Target: SixA phosphatase family protein from *Myroides injenensis*; the sequence may be one domain of it.

Target sequence: MKKLILIRHAKSCWKTVSDDRNRPLSNRGVRDAHLISEELVKSNALPKKFIVWASPAKRAKETATIFGQNIDMNLDCIILNEDVYTFESNKLEDAIKKCKNEHDTLILFGHNDAITKFVNKFGNRTFDNLPTSSVVVIDFDTDNWKDINKGEILLTLMPRDLKSDEHKYN

Starting binder, the first incumbent: NKGEEELMKYFETEEGKEVLHEFYQIFKKLSPEELKEIIKIIRENAPEDPLLIFLQMATEILEDKEQ

Every structure below was modelled, and every verdict on binding rests on a computed estimate of the interface; nothing was measured.

## Trial 1: p.Glu63Thr

Glu63 sat in the binder's fourth helix. In the starting design it formed a salt bridge with target Arg8, hydrogen-bonded to target Asn129 and packed against target Pro131. The substitution put a shorter, uncharged threonine there.

The p.Glu63Thr variant looked like a much worse binder than the incumbent, by prediction. The starting design was retained. Thr63 could not be placed reliably, so its contacts are unknown. A likely reason is the loss of the negative charge that had paired with Arg8.

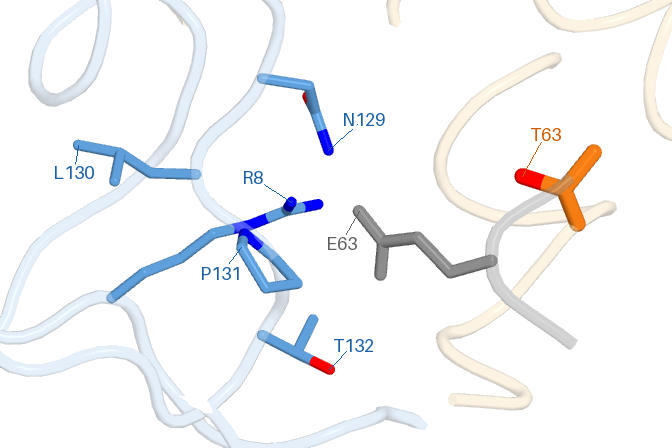
Close-up of p.Glu63Thr laid onto the earlier design's pose, with the old side chain in gray, the new one in orange and target residues Arg8, Asn129, Leu130, Pro131 and Thr132 in blue. Throughout, dashed lines are the polar contacts of just the one model drawn; the text goes by what most predictions agree on, which may be fewer bonds.

## Trial 2: p.Glu63Gly

The same position was tested again from the same incumbent. Glu63, with its contacts to target Arg8, Asn129 and Pro131, was replaced by glycine, which has no side chain beyond a hydrogen.

p.Glu63Gly / the target: strongly unfavorable, as predicted. The incumbent stayed in place. The model again offered no dependable position for the new residue. Glycine can supply neither the charge nor the bulk of glutamate, which probably explains much of the drop.

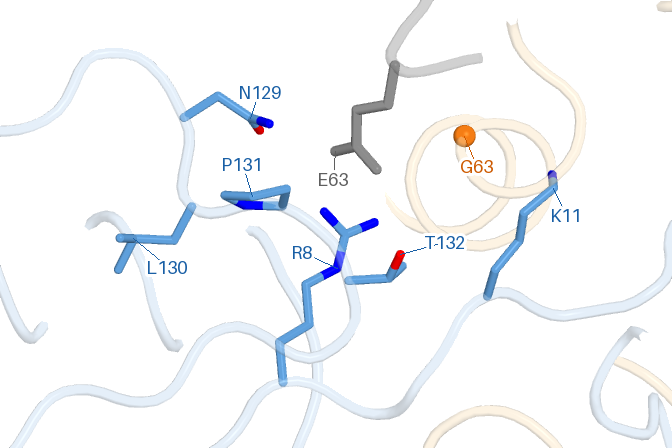
Close-up of p.Glu63Gly laid onto the earlier design's pose, with target residues Arg8, Lys11, Asn129, Leu130, Pro131 and Thr132.

## Trial 3: p.Glu18Ala

Glu18 lay in the binder's second helix, where it made only slight contact with target Val17. The substitution removed its charge and most of its length.

For this binder, p.Glu18Ala was predicted to be binding-neutral. The starting design remained the incumbent. Ala18 kept the same slight contact with Val17. The glutamate's charge had no recorded partner on the target, so little was probably lost with it.

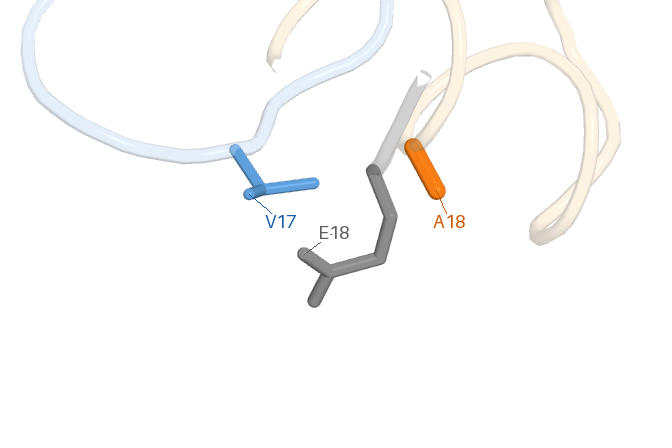
Close-up of p.Glu18Ala beside target residue Val17.

## Trial 4: p.Glu48Pro

Glu48 was in the loop before the binder's fourth helix and packed against target Glu88, another acidic residue. The substitution introduced a rigid, uncharged proline.

Predicted binding affinity following p.Glu48Pro turned out about unchanged, and the incumbent was kept. Pro48 only grazed Glu88, while the binder's Asp49 now brought a negative charge close to that same residue. Any benefit from removing one acid may have been offset by the approach of another.

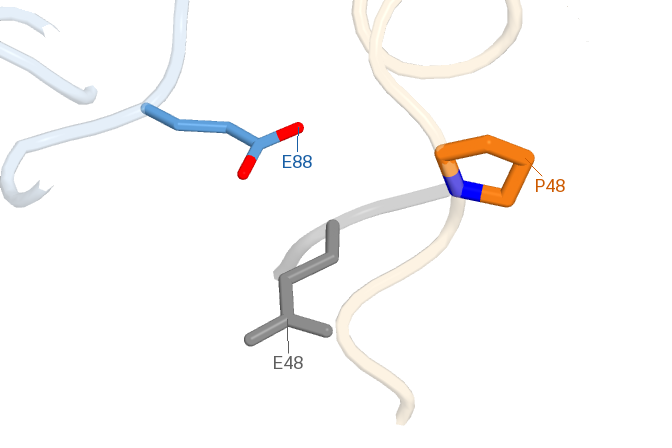
Close-up of p.Glu48Pro beside target residue Glu88.

## Trial 5: p.His21Asn with p.Met57Leu

Two substitutions were made together. His21, in helix 2, packed against target Lys15 and Val17; Met57, in helix 4, packed against target Trp14. Asparagine replaced the first and leucine the second.

After p.His21Asn and p.Met57Leu, the binder likely bound more loosely, according to the prediction. Neither change was carried forward. Neither new side chain had a pose firm enough to interpret, and the pair cannot be separated, so the decline cannot be assigned to one position.

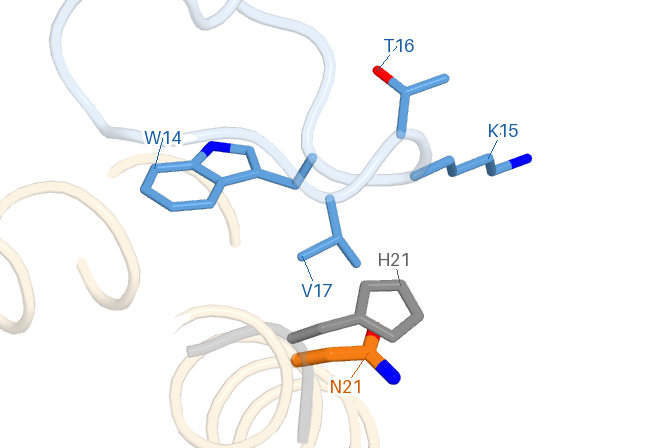
Close-up of p.His21Asn, with target residues Trp14, Lys15, Thr16 and Val17.

## Trial 6: p.Glu60Asp with p.Gln67Met

This variant also carried two substitutions. Glu60, in helix 4, hydrogen-bonded to target Ser12, including its backbone, and to Trp14, and packed against Trp14 and Thr132. Gln67, at the binder's C-terminal end, made slight contact with target Arg28 and Arg160. Aspartate and methionine took their places.

The p.Glu60Asp, p.Gln67Met variant looked like neither a better nor a worse binder than the incumbent, by prediction, so the starting design stayed. Asp60 formed a salt bridge with target Arg8, its backbone hydrogen-bonded to Lys11, and it kept a hydrogen bond to Trp14. Met67 packed against Arg28, but the binder's Thr59 lost its hydrogen bond to Arg8. The contacts gained and lost may have roughly balanced.

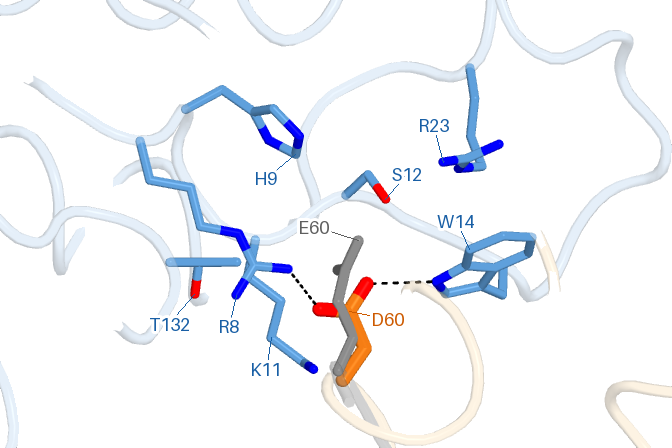
Close-up of p.Glu60Asp, with target residues Arg8, His9, Lys11, Ser12, Trp14, Arg23 and Thr132.

## Trial 7: p.Gln56Asp

Gln56, in helix 4, packed against target Phe87 and Asn112 and hydrogen-bonded to the backbone of Asn112. The substitution exchanged this neutral side chain for a shorter, negatively charged one.

p.Gln56Asp / the target: favorable, as predicted. It was carried forward as the new incumbent. Asp56 formed salt bridges with target Arg8 and Arg59 and still packed against Phe87. Elsewhere, Ile53 gained packing on Phe87 and Glu63 a hydrogen bond to Thr132, while His21 lost Lys15, Arg43 lost its packing on Asp113 and Glu60 lost its hydrogen bond to Trp14. The likely gain came from placing a negative charge between two arginines.

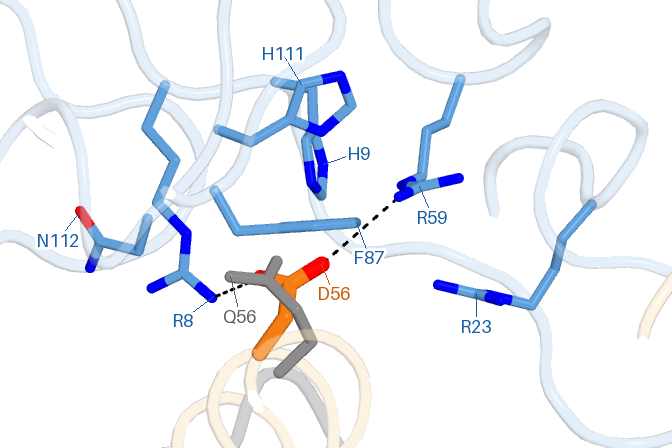
Close-up of p.Gln56Asp, with target residues Arg8, His9, Arg23, Arg59, Phe87, His111 and Asn112.

## Trial 8: p.Asp56Ile

Position 56 was changed again, now from the Asp56 incumbent. That aspartate held salt bridges with target Arg8 and Arg59 and packed against Phe87. Isoleucine is bulkier and has no charge.

For this binder, p.Asp56Ile was predicted to hinder binding severely. Asp56 was retained. No trustworthy pose was obtained for Ile56. A nonpolar side chain cannot pair with arginines, which probably accounts for at least part of the loss.

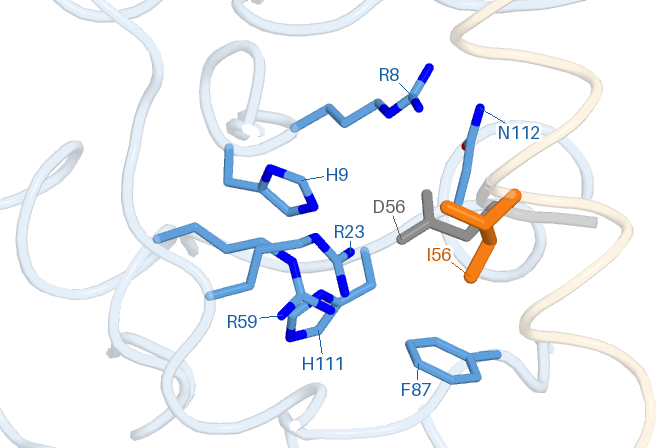
Close-up of p.Asp56Ile, with target residues Arg8, His9, Arg23, Arg59, Phe87, His111 and Asn112.

## Trial 9: p.Leu20Phe

Leu20, in helix 2, made only light contact with target Ser18 and Asp20. The substitution introduced a larger, aromatic side chain.

Predicted binding affinity following p.Leu20Phe turned out higher, and the variant became the incumbent. Phe20 packed against target Trp14 and Asp20. Arg43 regained its packing on Asp113, and Asp56 added a hydrogen bond to His9 and one from its backbone to Arg8; Glu60 lost its backbone hydrogen bond to Lys11. The larger aromatic ring probably helped by covering more of the surface around Trp14.

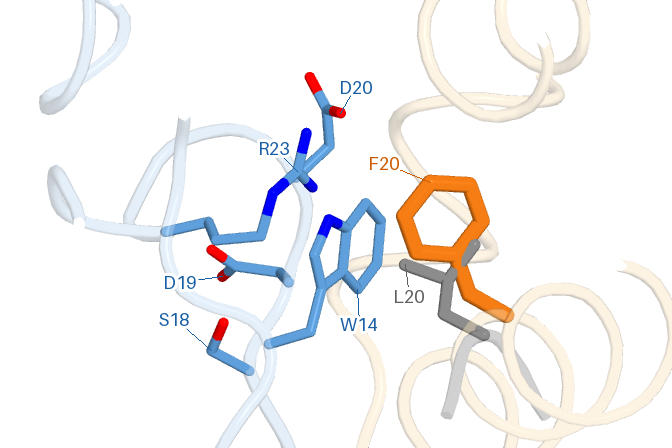
Close-up of p.Leu20Phe, with target residues Trp14, Ser18, Asp19, Asp20 and Arg23.

## Trial 10: p.His21Phe

In the incumbent, His21 packed against target Val17. Phenylalanine offered a larger, fully nonpolar ring at this position in helix 2.

After p.His21Phe, the binder likely bound about as before, by prediction, and His21 was kept. Phe21 packed against both Val17 and Trp14. The recorded contacts do not explain why the added one brought no predicted gain.

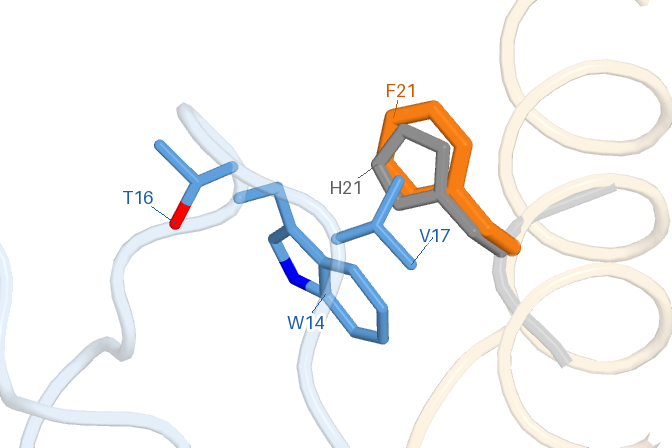
Close-up of p.His21Phe, with target residues Trp14, Thr16 and Val17.

## Trial 11: p.Glu63Leu

Glu63 now had a salt bridge with target Arg8, hydrogen bonds to Asn129 and Thr132, including the Thr132 backbone, and packing on Pro131. Leucine is of moderate size but nonpolar.

The p.Glu63Leu variant looked like a worse binder than the incumbent, by prediction, and was not carried forward. Leu63 kept only the packing on Pro131, and Arg43 lost its packing on target Asp113. Leucine's side chain can form neither salt bridges nor hydrogen bonds, a probable cause of the decline.

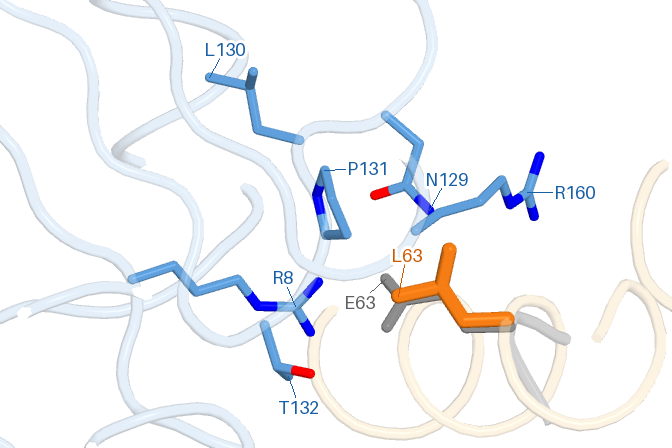
Close-up of p.Glu63Leu, with target residues Arg8, Asn129, Leu130, Pro131, Thr132 and Arg160.

## Trial 12: p.Asp64Glu

Asp64, in helix 4, packed against target Lys11 and formed salt bridges with Lys11 and Arg28. The substitution kept the negative charge and lengthened the side chain.

p.Asp64Glu / the target: no appreciable effect, as predicted. The incumbent kept Asp64. Glu64 retained both its packing and its salt bridge with Lys11 but lost the one with Arg28. Keeping the charge beside Lys11 may have been enough to hold binding level.

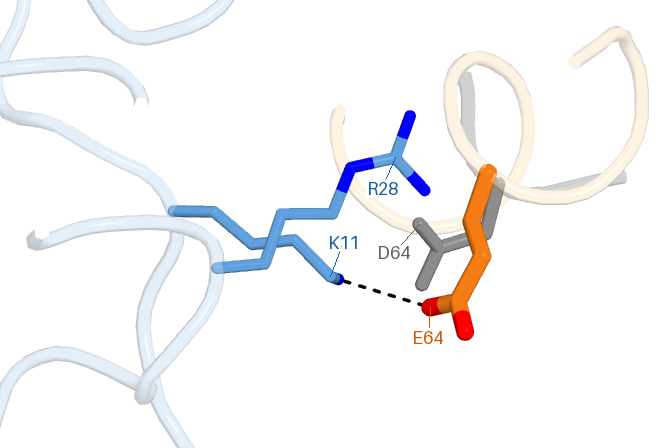
Close-up of p.Asp64Glu, with target residues Lys11 and Arg28.

## Trial 13: p.Leu55Lys

Leu55, in helix 4, packed against target Asp113. Lysine brought a longer side chain and a positive charge to a region that also contains target Lys117.

For this binder, p.Leu55Lys was predicted to hinder binding severely, and Leu55 was kept. Lys55 did form a salt bridge with Asp113, but it also came close to the like-charged Lys117, as did the binder's Arg43. Arg43 lost its packing on Asp113 and its hydrogen bond to the backbone of Asp128. Asp56 gained a salt bridge with Arg23, and Glu48 no longer sat close to Glu88. Repulsion from Lys117 probably contributed to the loss.

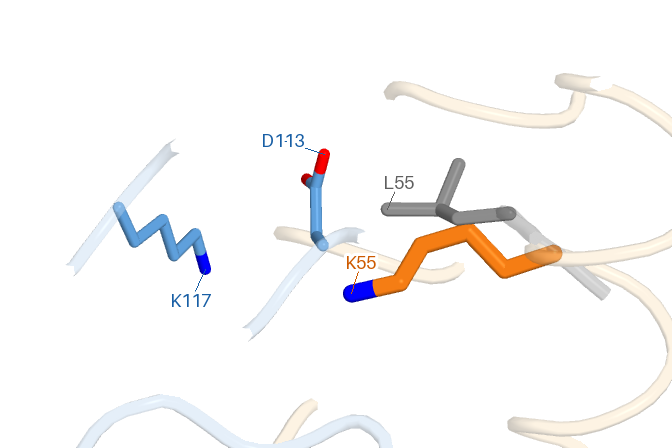
Close-up of p.Leu55Lys, with target residues Asp113 and Lys117.

## Trial 14: p.Glu4Gln

Glu4, in helix 1, formed a salt bridge with target Lys91, hydrogen-bonded to Thr86 and the backbone of Phe87, and packed against Thr86 and Glu88. Its negative charge also lay close to that of Glu88. Glutamine is similar in size but neutral.

Predicted binding affinity following p.Glu4Gln turned out higher, and the variant became the incumbent. Gln4 kept only its packing on Glu88. Met8 now packed against Asp20, and Asp56 packed against His9 and hydrogen-bonded to His111. Leu52 lost Phe87, Ile53 lost Asp20, and Glu48 moved out of Glu88's vicinity. Relief of the repulsion between Glu4 and Glu88 is a plausible reason, despite the lost salt bridge.

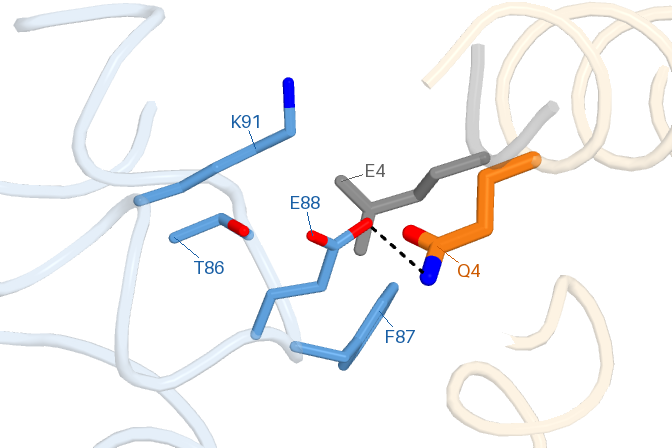
Close-up of p.Glu4Gln, with target residues Thr86, Phe87, Glu88 and Lys91.

## Trial 15: p.Glu18Arg with p.Phe20Leu

Two helix 2 substitutions were combined. Glu18 packed against target Val17, and Phe20 against Trp14 and Asp20. Arginine reversed the charge at 18, while leucine restored the starting residue at 20.

After p.Glu18Arg and p.Phe20Leu, the binder likely bound more loosely, by prediction, and neither change was kept. Arg18 only skimmed Val17; Leu20 still packed against Trp14 and Asp20. Asp56 lost its contacts with His9 and His111. Gln4 gained a hydrogen bond to the backbone of Tyr85, Pro47 one from its own backbone to Lys117, and Glu48 again came near Glu88. The two effects cannot be separated.

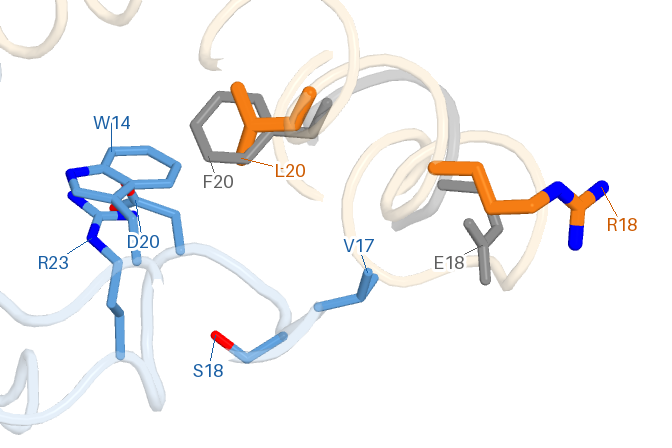
Close-up of p.Phe20Leu and p.Glu18Arg, with target residues Trp14, Val17, Ser18, Asp20 and Arg23.

## Trial 16: p.Tyr24Phe

Tyr24, in helix 2, packed against target Trp14. The substitution removed only its hydroxyl group.

The p.Tyr24Phe variant looked like a worse binder than the incumbent, by prediction, so Tyr24 remained. Phe24 still packed against Trp14. Leu52 gained packing on Phe87 and Ile53 on Asp20, but Asp56 came close to the like-charged Asp20 and lost its packing on His9 and hydrogen bond to His111. Glu18 also lost Val17. The contacts at position 24 itself do not explain the result.

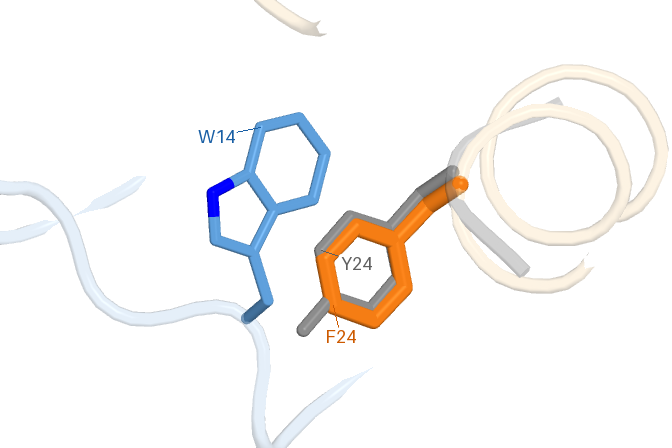
Close-up of p.Tyr24Phe beside target residue Trp14.

## Trial 17: p.Tyr24Met with p.Leu52Lys

Tyr24 again started out packed against target Trp14, while Leu52, in helix 4, packed against Glu88. Methionine and lysine replaced them together.

p.Tyr24Met and p.Leu52Lys / the target: favorable, as predicted. Both were carried forward in the new incumbent. Met24 still packed against Trp14, and Lys52 lay close to the like-charged Lys117. Phe20 shifted its packing from Trp14 to Asp19, and Lys28 now packed against Trp14. Thr59 lost its packing on Asn129, and Glu63 its salt bridge with Arg8. These contacts do not clearly explain the gain, nor can it be credited to either substitution.

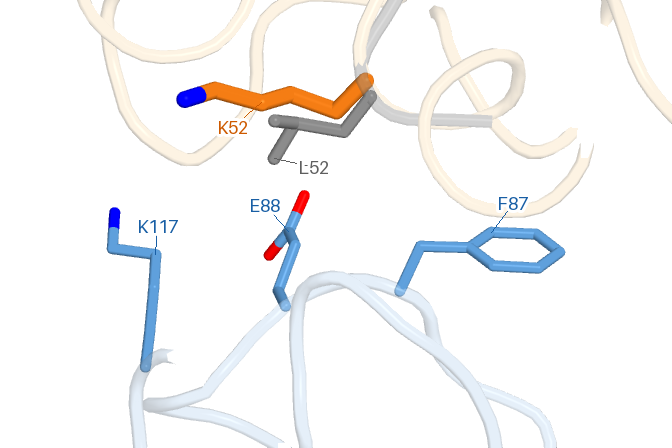
Close-up of p.Leu52Lys, with target residues Phe87, Glu88 and Lys117.

## Trial 18: p.Arg43Phe

Arg43, in helix 3, packed against target Asp113, formed a salt bridge with it and hydrogen-bonded to the backbone of Asp128. Phenylalanine replaced the positive charge with a nonpolar ring.

For this binder, p.Arg43Phe was predicted to hinder binding severely, and Arg43 was retained. Phe43 had no pose reliable enough to describe. It cannot form a salt bridge with Asp113, a likely contributor to the loss.

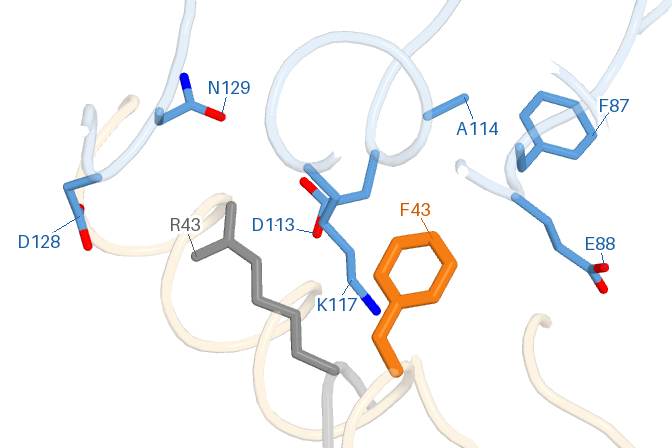
Close-up of p.Arg43Phe laid onto the earlier design's pose, with target residues Phe87, Glu88, Asp113, Ala114, Lys117, Asp128 and Asn129.

## The final design

The overall best was the variant from trial 17, predicted to bind far better than the starting design. It carried p.Glu4Gln, p.Leu20Phe, p.Tyr24Met, p.Leu52Lys and p.Gln56Asp.

Final binder: NKGQEELMKYFETEEGKEVFHEFMQIFKKLSPEELKEIIKIIRENAPEDPLKIFLDMATEILEDKEQ

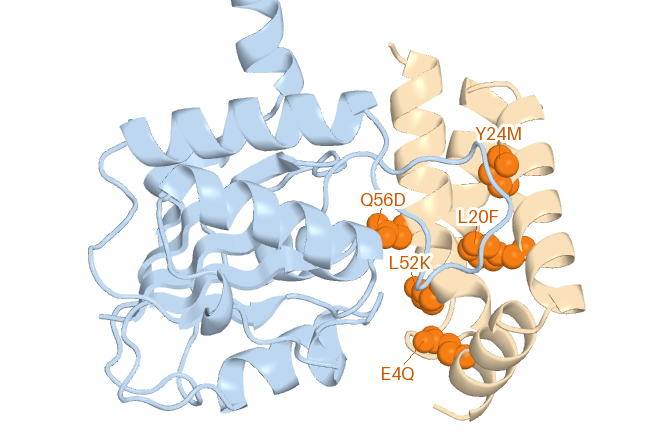
The whole final complex, with the target in pale blue, the binder in pale orange and the side chains that differ from the start as orange spheres.

## What this target wants from a binder

The predictions favor a negative charge facing the target's basic cluster. At binder position 56, aspartate outperformed both glutamine and isoleucine; in the final model it reached Arg8, His9, Arg59, His111 and Asn112. Position 63 favored glutamate over threonine, glycine and leucine. Its salt bridge with Arg8 was absent from the final model, but its contacts with Pro131 and Thr132 remained. An acid at 64 suited Lys11, whether aspartate or glutamate.

On the opposite charge, arginine at 43 was strongly favored over phenylalanine beside Asp113. Leucine was favored at 55, where lysine approached Lys117. That is not a ban on every nearby lysine, since Lys52 was part of an improved pair. Near Glu88, neutral glutamine at position 4 was preferred to glutamate.

Around Trp14 and the loop that follows it, phenylalanine at 20 was favored over leucine. Methionine at 24 was accepted alongside Lys52, though its own effect is unknown, and phenylalanine there did worse than tyrosine. Positions 18, 21 and 48 tolerated alanine, phenylalanine and proline respectively, so they look like weaker levers. What the predictions most clearly advise against is removing the charges at 43, 56 and 63, or adding a positive one at 55.